# Mutating a minibinder against a glyoxalase

The binder covers a patch of beta strands and neighbouring loops on a glyoxalase from Pseudomonadota. Methionines, leucines, a proline and a tryptophan make much of this surface hydrophobic, with charged side chains among them.

Target sequence: MSQIQPVPEGYTGAIPYLTIKNAADAIEFYQKAFGAELVLRMDMPSGAVMHAEMRVGSALFMLSEQSDDWGTKSPQMLNGTPVSIMIYVPDVDALVEQAVTAGATLSMPVADQFYGDRMGCLQDPFGHNWMFSTHVEDVSEQEMSRRAEELFGQ

Starting binder, 67 residues in three helices: GKSEAELWEEFARDFEEKWGFSTEEVMAKGVELNKGIPPEKSTEQLERIARRIMERPFRLWVRVNYQ

Predicted structure:
Amino acid sequence: MSQIQPVPEGYTGAIPYLTIKNAADAIEFYQKAFGAELVLRMDMPSGAVMHAEMRVGSALFMLSEQSDDWGTKSPQMLNGTPVSIMIYVPDVDALVEQAVTAGATLSMPVADQFYGDRMGCLQDPFGHNWMFSTHVEDVSEQEMSRRAEELFGQ
Amino acid sequence: GKSEAELWEEFARDFEEKWGFSTEEVMAKGVELNKGIPPEKSTEQLERIARRIMERPFRLWVRVNYQ
Repeated sequence: MSQIQPVPEGYTGAIPYLTIKNAADAIEFYQKAFGAELVLRMDMPSGAVMHAEMRVGSALFMLSEQSDDWGTKSPQMLNGTPVSIMIYVPDVDALVEQAVTAGATLSMPVADQFYGDRMGCLQDPFGHNWMFSTHVEDVSEQEMSRRAEELFGQ
Repeated sequence: GKSEAELWEEFARDFEEKWGFSTEEVMAKGVELNKGIPPEKSTEQLERIARRIMERPFRLWVRVNYQ
């Protein structure tokens, strides 16, 4: 007799659920742009994505087609979204270059931040926002305070 | 009033009439789309997922039709 797992393996933490106009195209985009792997896909016979799950590295996210019947709206319908999804990746330079080549818009160029991360920000063609980082330096709290003072202090 | 099961049956008929396909067709497509994608999913797992996804439109439909 198997035991129920209230939190299924692989479904830990907060999982973003994206509503997307043309979600089938978005799946292909995320595969090309981010190297995302498809985990699960359920479609309406019409071809509209009813539910899909994808993973970038270990970061799981879910998505579905926008739908009046489900009461869900895309960033395009809302003229924006308040959320950015942040993922640490092994090589942010390579990922951002690949994503822009696939059609993402660079909203913040890849650069080293004072706190030891190298980060870039993108908007995807479907209106969702992404932040990708590679941790490149362990910065002590004392050094971080010193750097912050140099950058923002008087 | 009607049981939840009776409401689901009515919703499923209206859904099929509106969209031109049945829940069985959704499941068959789901099995095909997930072939070769790890981890392997049983038909029962896919049915549970489909039911969960349908819960929101079902509740909206109930509100519109049975307020």

Helix 1 and the following loop meet target Met44, Pro45 and Asp69. Helix 2 follows the target strand from Leu38 to Asp43, and helix 3 covers target Met50 and Trp70. All structures, and all verdicts on binding, are computed rather than measured.

## 1. F21M, K41L, I53L

Together, F21M, K41L and I53L greatly reduce predicted binding. Originally, binder Phe21 rests against target Met44 and Pro45, binder Lys41 hydrogen-bonds to the backbone of target Val39, and binder Ile53 covers target Met50 and His51. The mutant cannot be placed reliably, and no single mutation can be blamed. The start remains the running best.

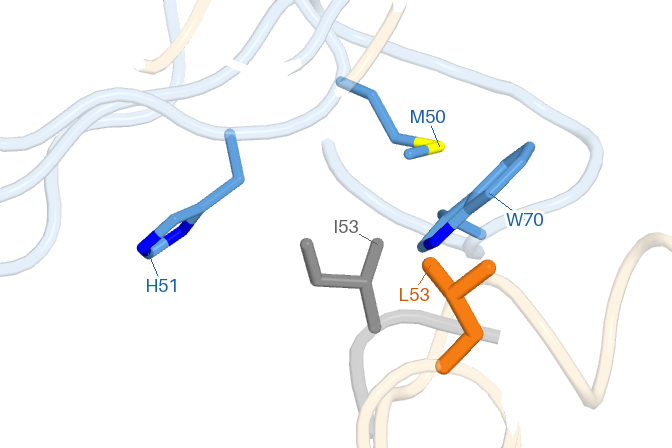
I53L overlaid on the earlier pose, with the old side chain gray, the new one orange, and target Met50, His51 and Trp70 blue. Dashes in these pictures mark polar contacts in a single prediction; the text goes by what most predictions agree on, which may be fewer bonds.

## 2. W19F

W19F improves predicted binding. The tryptophan touches target Met44 and Asp69, whereas phenylalanine meets Met44, Pro45 and Trp70, so the smaller ring may fit this hydrophobic cluster better. Elsewhere, binder Phe15 gains target Met50, binder Arg56 reaches target Tyr17, and binder Arg52 forms a salt bridge with target Glu53. W19F is carried forward.

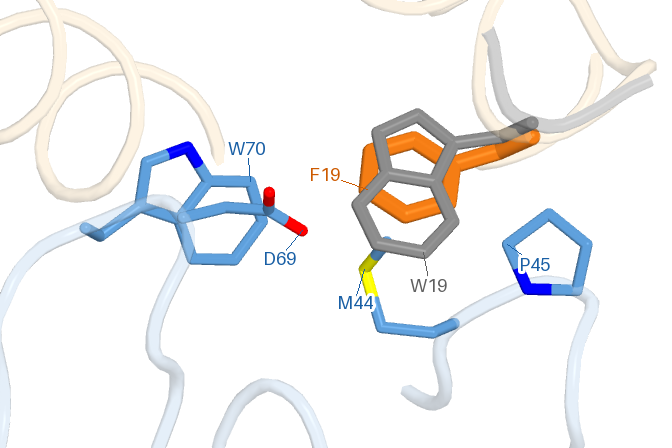
W19F with target Met44, Pro45, Asp69 and Trp70.

## 3. F15Y

With F15Y, predicted binding is sharply reduced. Binder Phe15 sits among target Met44, Met50 and Trp70, and the mutant has no dependable pose. An added hydroxyl may be hard to accommodate in this version of the binder.

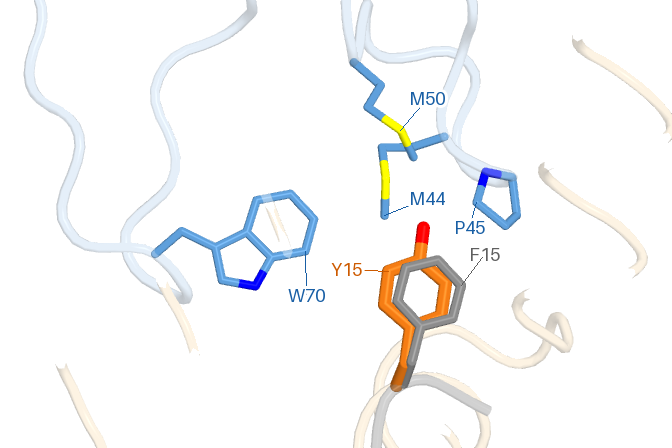
F15Y overlaid on the earlier pose, with target Met44, Pro45, Met50 and Trp70.

## 4. V26T

V26T leaves predicted binding essentially unchanged. In helix 2, valine leans on target Pro45, which the similarly sized but more polar threonine only grazes. New contacts, including binder Leu60 with target Thr72, may compensate. The running best keeps valine.

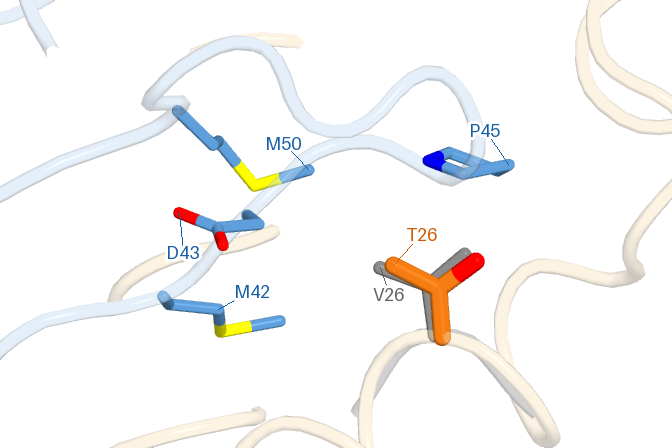
V26T with target Met42, Asp43, Pro45 and Met50.

## 5. K18H

K18H reduces predicted binding. The helix 1 lysine forms a salt bridge with target Asp69, while histidine offers a hydrogen bond. Histidine is shorter and mostly neutral, so the lost charge pairing is a likely cause.

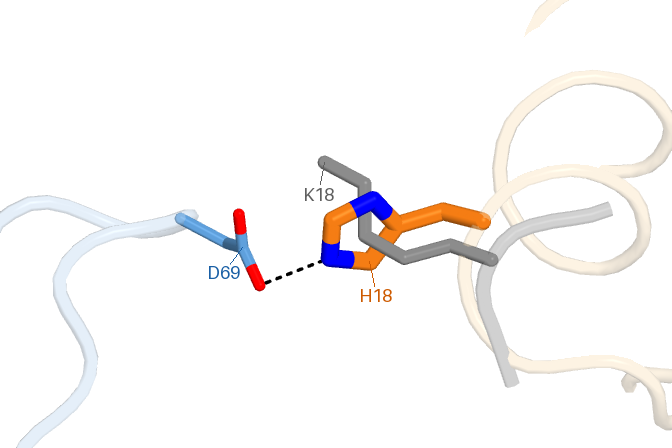
K18H with target Asp69.

## 6. G30A, R56K, L60F

Predicted binding is greatly reduced by G30A, R56K and L60F. Beforehand, binder Gly30 lies near target Arg41 and Met42, while binder Arg56 and Leu60 meet target Tyr17 and Trp70, respectively. Added bulk could crowd the interface, but no trustworthy pose emerges to show this.

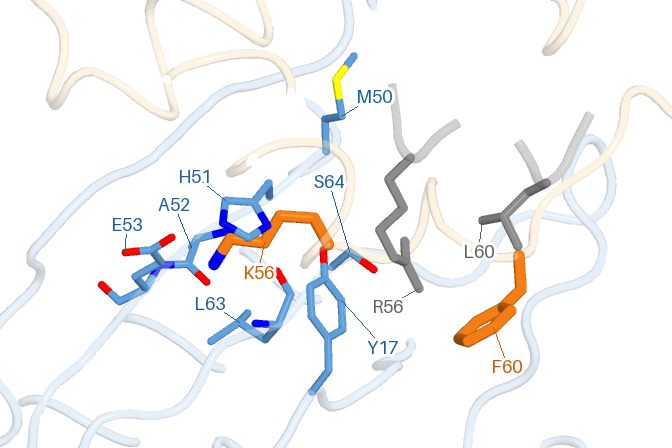
L60F and R56K overlaid on the earlier pose, with target residues including Tyr17, Met50, His51 and Glu53.

## 7. L33D

After L33D, predicted binding is about the same. The helix 2 leucine lies against target Arg41, and aspartate finds no lasting partner despite its complementary charge. The leucine's contact appears dispensable, but the mutation is not kept.

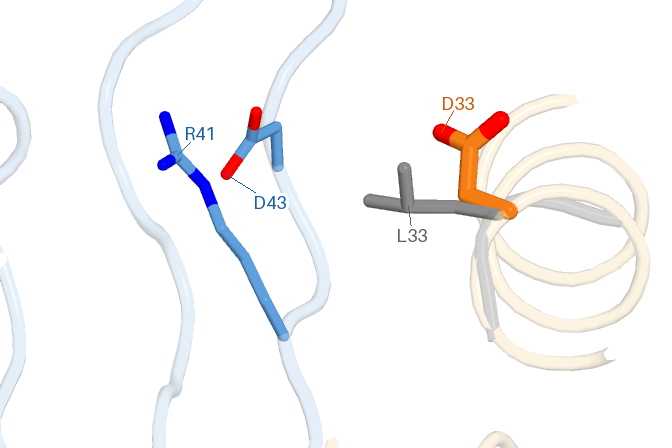
L33D with target Arg41 and Asp43.

## 8. I49L

I49L reduces predicted binding. Both isomers touch target Leu40, but binder Arg52 loses its salt bridge to target Glu53, and binder Phe19 loses target Pro45. The different branching may shift how helix 3 sits.

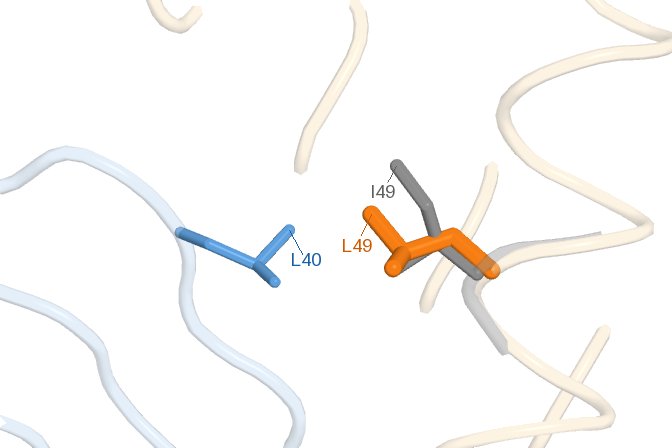
I49L with target Leu40.

## 9. L60I

The L60I mutant shows reduced predicted binding. This helix 3 position still touches target Trp70, yet binder Phe15 parts from target Met50 and Trp70, and binder Phe19 from target Pro45. Branching nearer the backbone may disturb the packing that helices 1 and 3 share.

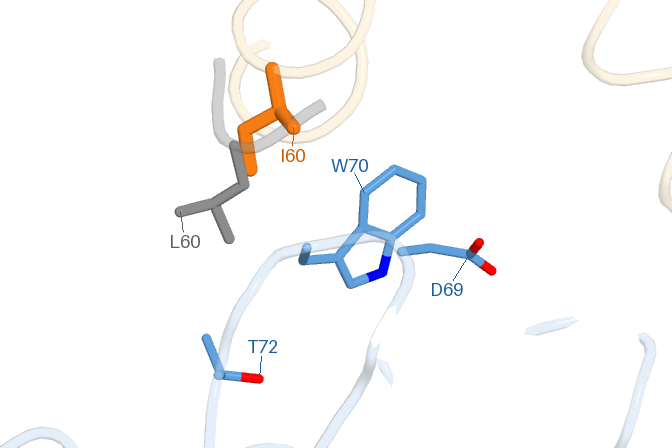
L60I with target Asp69, Trp70 and Thr72.

## 10. F15Y, F21E, P38A

Combining F15Y, F21E and P38A greatly improves predicted binding. Binder Tyr15 keeps target Met44 and Trp70 and trades Met50 for Pro45. In the binder's loops, Glu21 retains the contact with target Pro45, and Ala38, like the proline, only brushes the target.

These modest shifts do not explain the gain. Since F15Y alone is strongly unfavorable, its effect seems to depend on one or both accompanying mutations. All three enter the running best.

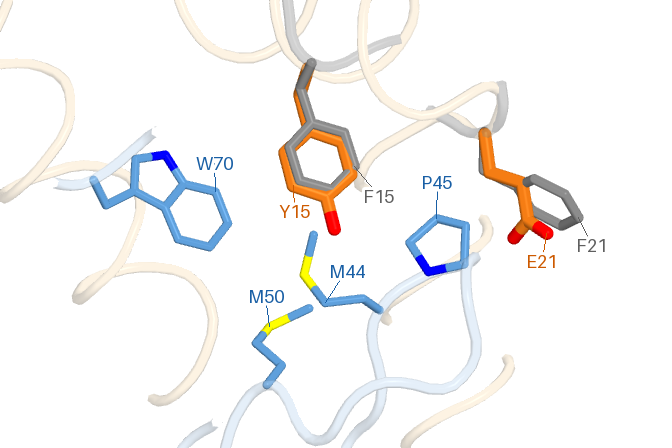
F15Y and F21E with target Met44, Pro45, Met50 and Trp70.

## 11. F19L

F19L reduces predicted binding. Phenylalanine spans target Met44, Pro45, Asp69 and Trp70, while leucine reaches only Pro45. The salt bridge from binder Lys18 to target Asp69 also disappears. Hydrophobicity alone seems insufficient without the ring's broad face.

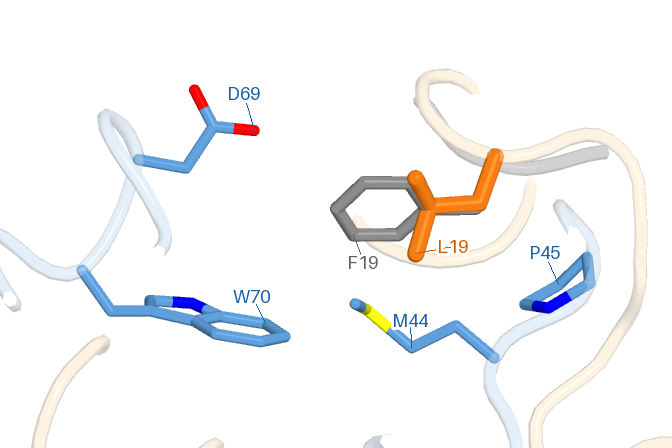
F19L with target Met44, Pro45, Asp69 and Trp70.

## 12. R56P

Predicted binding is reduced with R56P. Arginine lies against target Tyr17, whereas proline merely skims target Trp70, from which binder Tyr15 and Phe19 both separate. Proline lacks a backbone amide hydrogen and may distort helix 3.

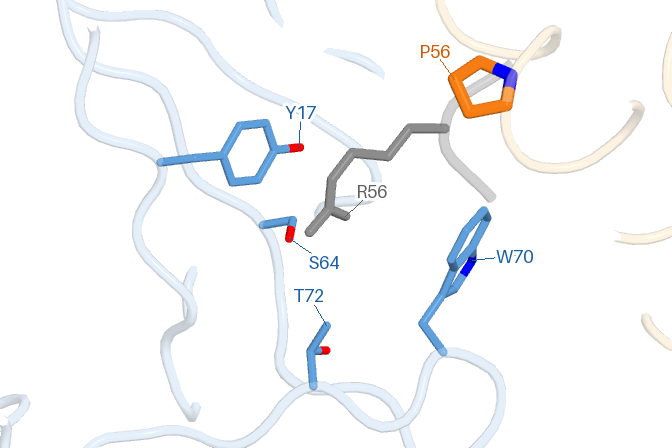
R56P with target Tyr17, Ser64, Trp70 and Thr72.

## 13. V26T

On the present running best, V26T improves predicted binding. Threonine again loosens the contact with target Pro45. However, binder Tyr15 and Pro57 gain target Met50, and binder Leu60 gains target Thr72, while binder Tyr15 loses target Pro45 and binder Ala50 loses target Met42. The benefit is probably indirect and, given mutant 4, dependent on the surrounding sequence. V26T is carried forward.

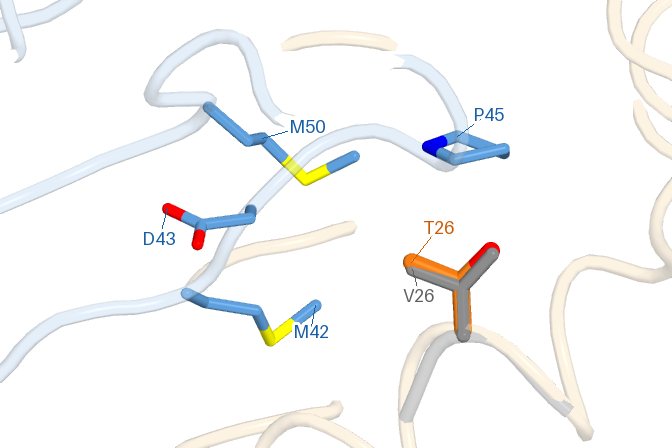
V26T with target Met42, Asp43, Pro45 and Met50.

## 14. L33Q

L33Q leaves predicted binding roughly unchanged. Glutamine preserves leucine's contact with target Arg41 and adds hydrogen bonds to the backbone and side chain of target Asp43. These may only repay the cost of displacing water. Leucine stays.

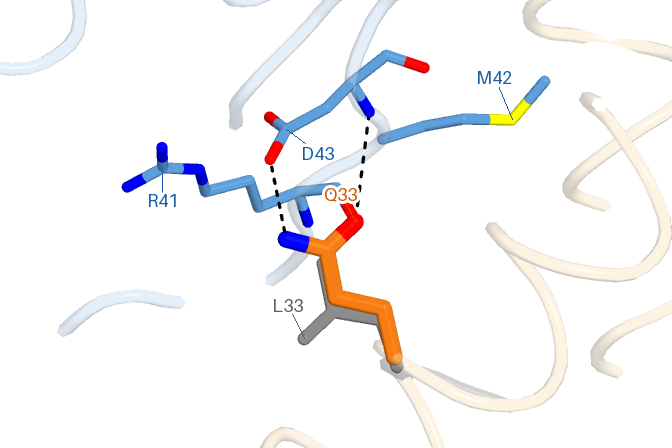
L33Q with target Arg41, Met42 and Asp43.

## 15. F19K, L33N, R56A

The mutant carrying F19K, L33N and R56A has much reduced predicted binding. It replaces the side chains that meet target Met44, Pro45, Trp70, Arg41 and Tyr17, and yields no reliable complex. Putting a charge in the hydrophobic site of binder Phe19 is a plausible cause, though it is not tested alone.

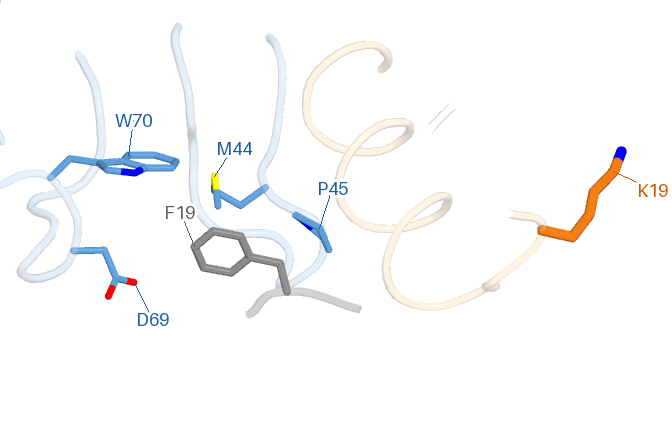
F19K overlaid on the earlier pose, with target Met44, Pro45, Asp69 and Trp70.

## 16. Y15D, I37T, R63I

Y15D, I37T and R63I together reduce predicted binding severely. In the running best, binder Tyr15 covers target Met50 and Trp70, binder Ile37 covers target Leu38 and Val39, and binder Arg63 hardly reaches target Trp70. Lost hydrophobic surface may be responsible, but the mutant's placement is uncertain.

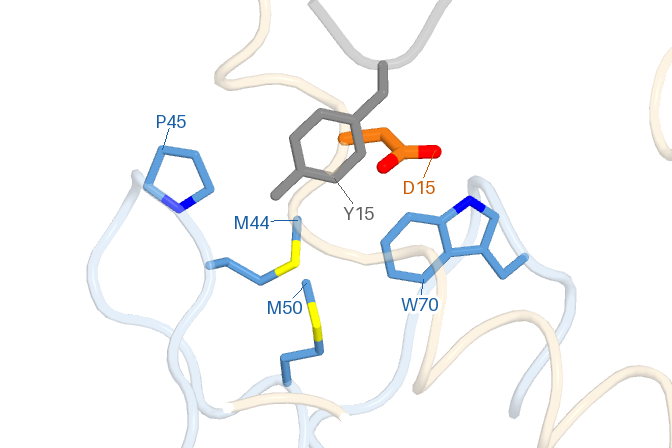
Y15D overlaid on the earlier pose, with target Met44, Pro45, Met50 and Trp70.

## 17. E21N

With E21N, predicted binding holds about steady. Both side chains touch target Pro45, suggesting that this loop position does not need a negative charge. Glutamate is retained.

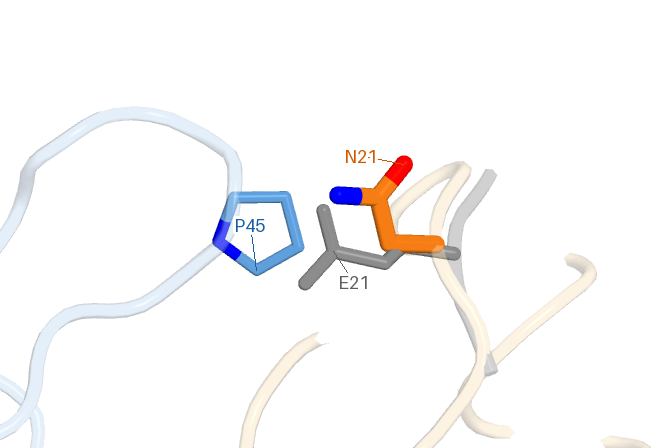
E21N with target Pro45.

## What this target wants from a binder

The best design overall is mutant 13, carrying F15Y, W19F, F21E, V26T and P38A. Its predicted binding is greatly improved over the start, and its interface is modelled with confidence.

Final sequence: GKSEAELWEEFARDYEEKFGESTEETMAKGVELNKGIAPEKSTEQLERIARRIMERPFRLWVRVNYQ

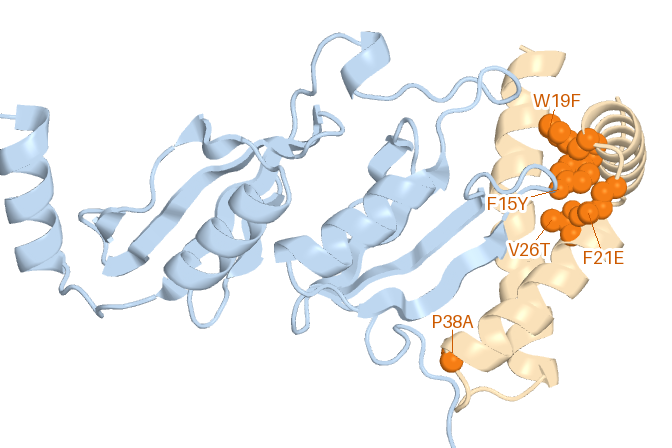
The final complex, with the target pale blue, the binder pale orange and side chains that differ from the start as orange spheres.

The predictions favor aromatic rings on helix 1 against target Met44, Pro45, Met50 and Trp70. At binder position 19, phenylalanine outperforms both tryptophan and leucine. At position 15, tyrosine is favored in combination with F21E and P38A, but not alone.

On helix 3, they favor Ile49 and Leu60 over their isomers, against target Leu40 and Trp70, and Arg56 over proline beside target Tyr17. The best model also has salt bridges from binder Lys18 and Arg52 to target Asp69 and Glu53. Binder Asn34, Ile37 and Ile53 cover the target's strands, though none is tested alone.

Binder positions 21, 26 and 33 tolerate polar side chains, but extra hydrogen bonds at 33 bring no clear predicted gain. The predictions argue against removing the helix 1 rings, giving up the charge of Lys18, or assuming that a conservative mutation will behave alike in every sequence.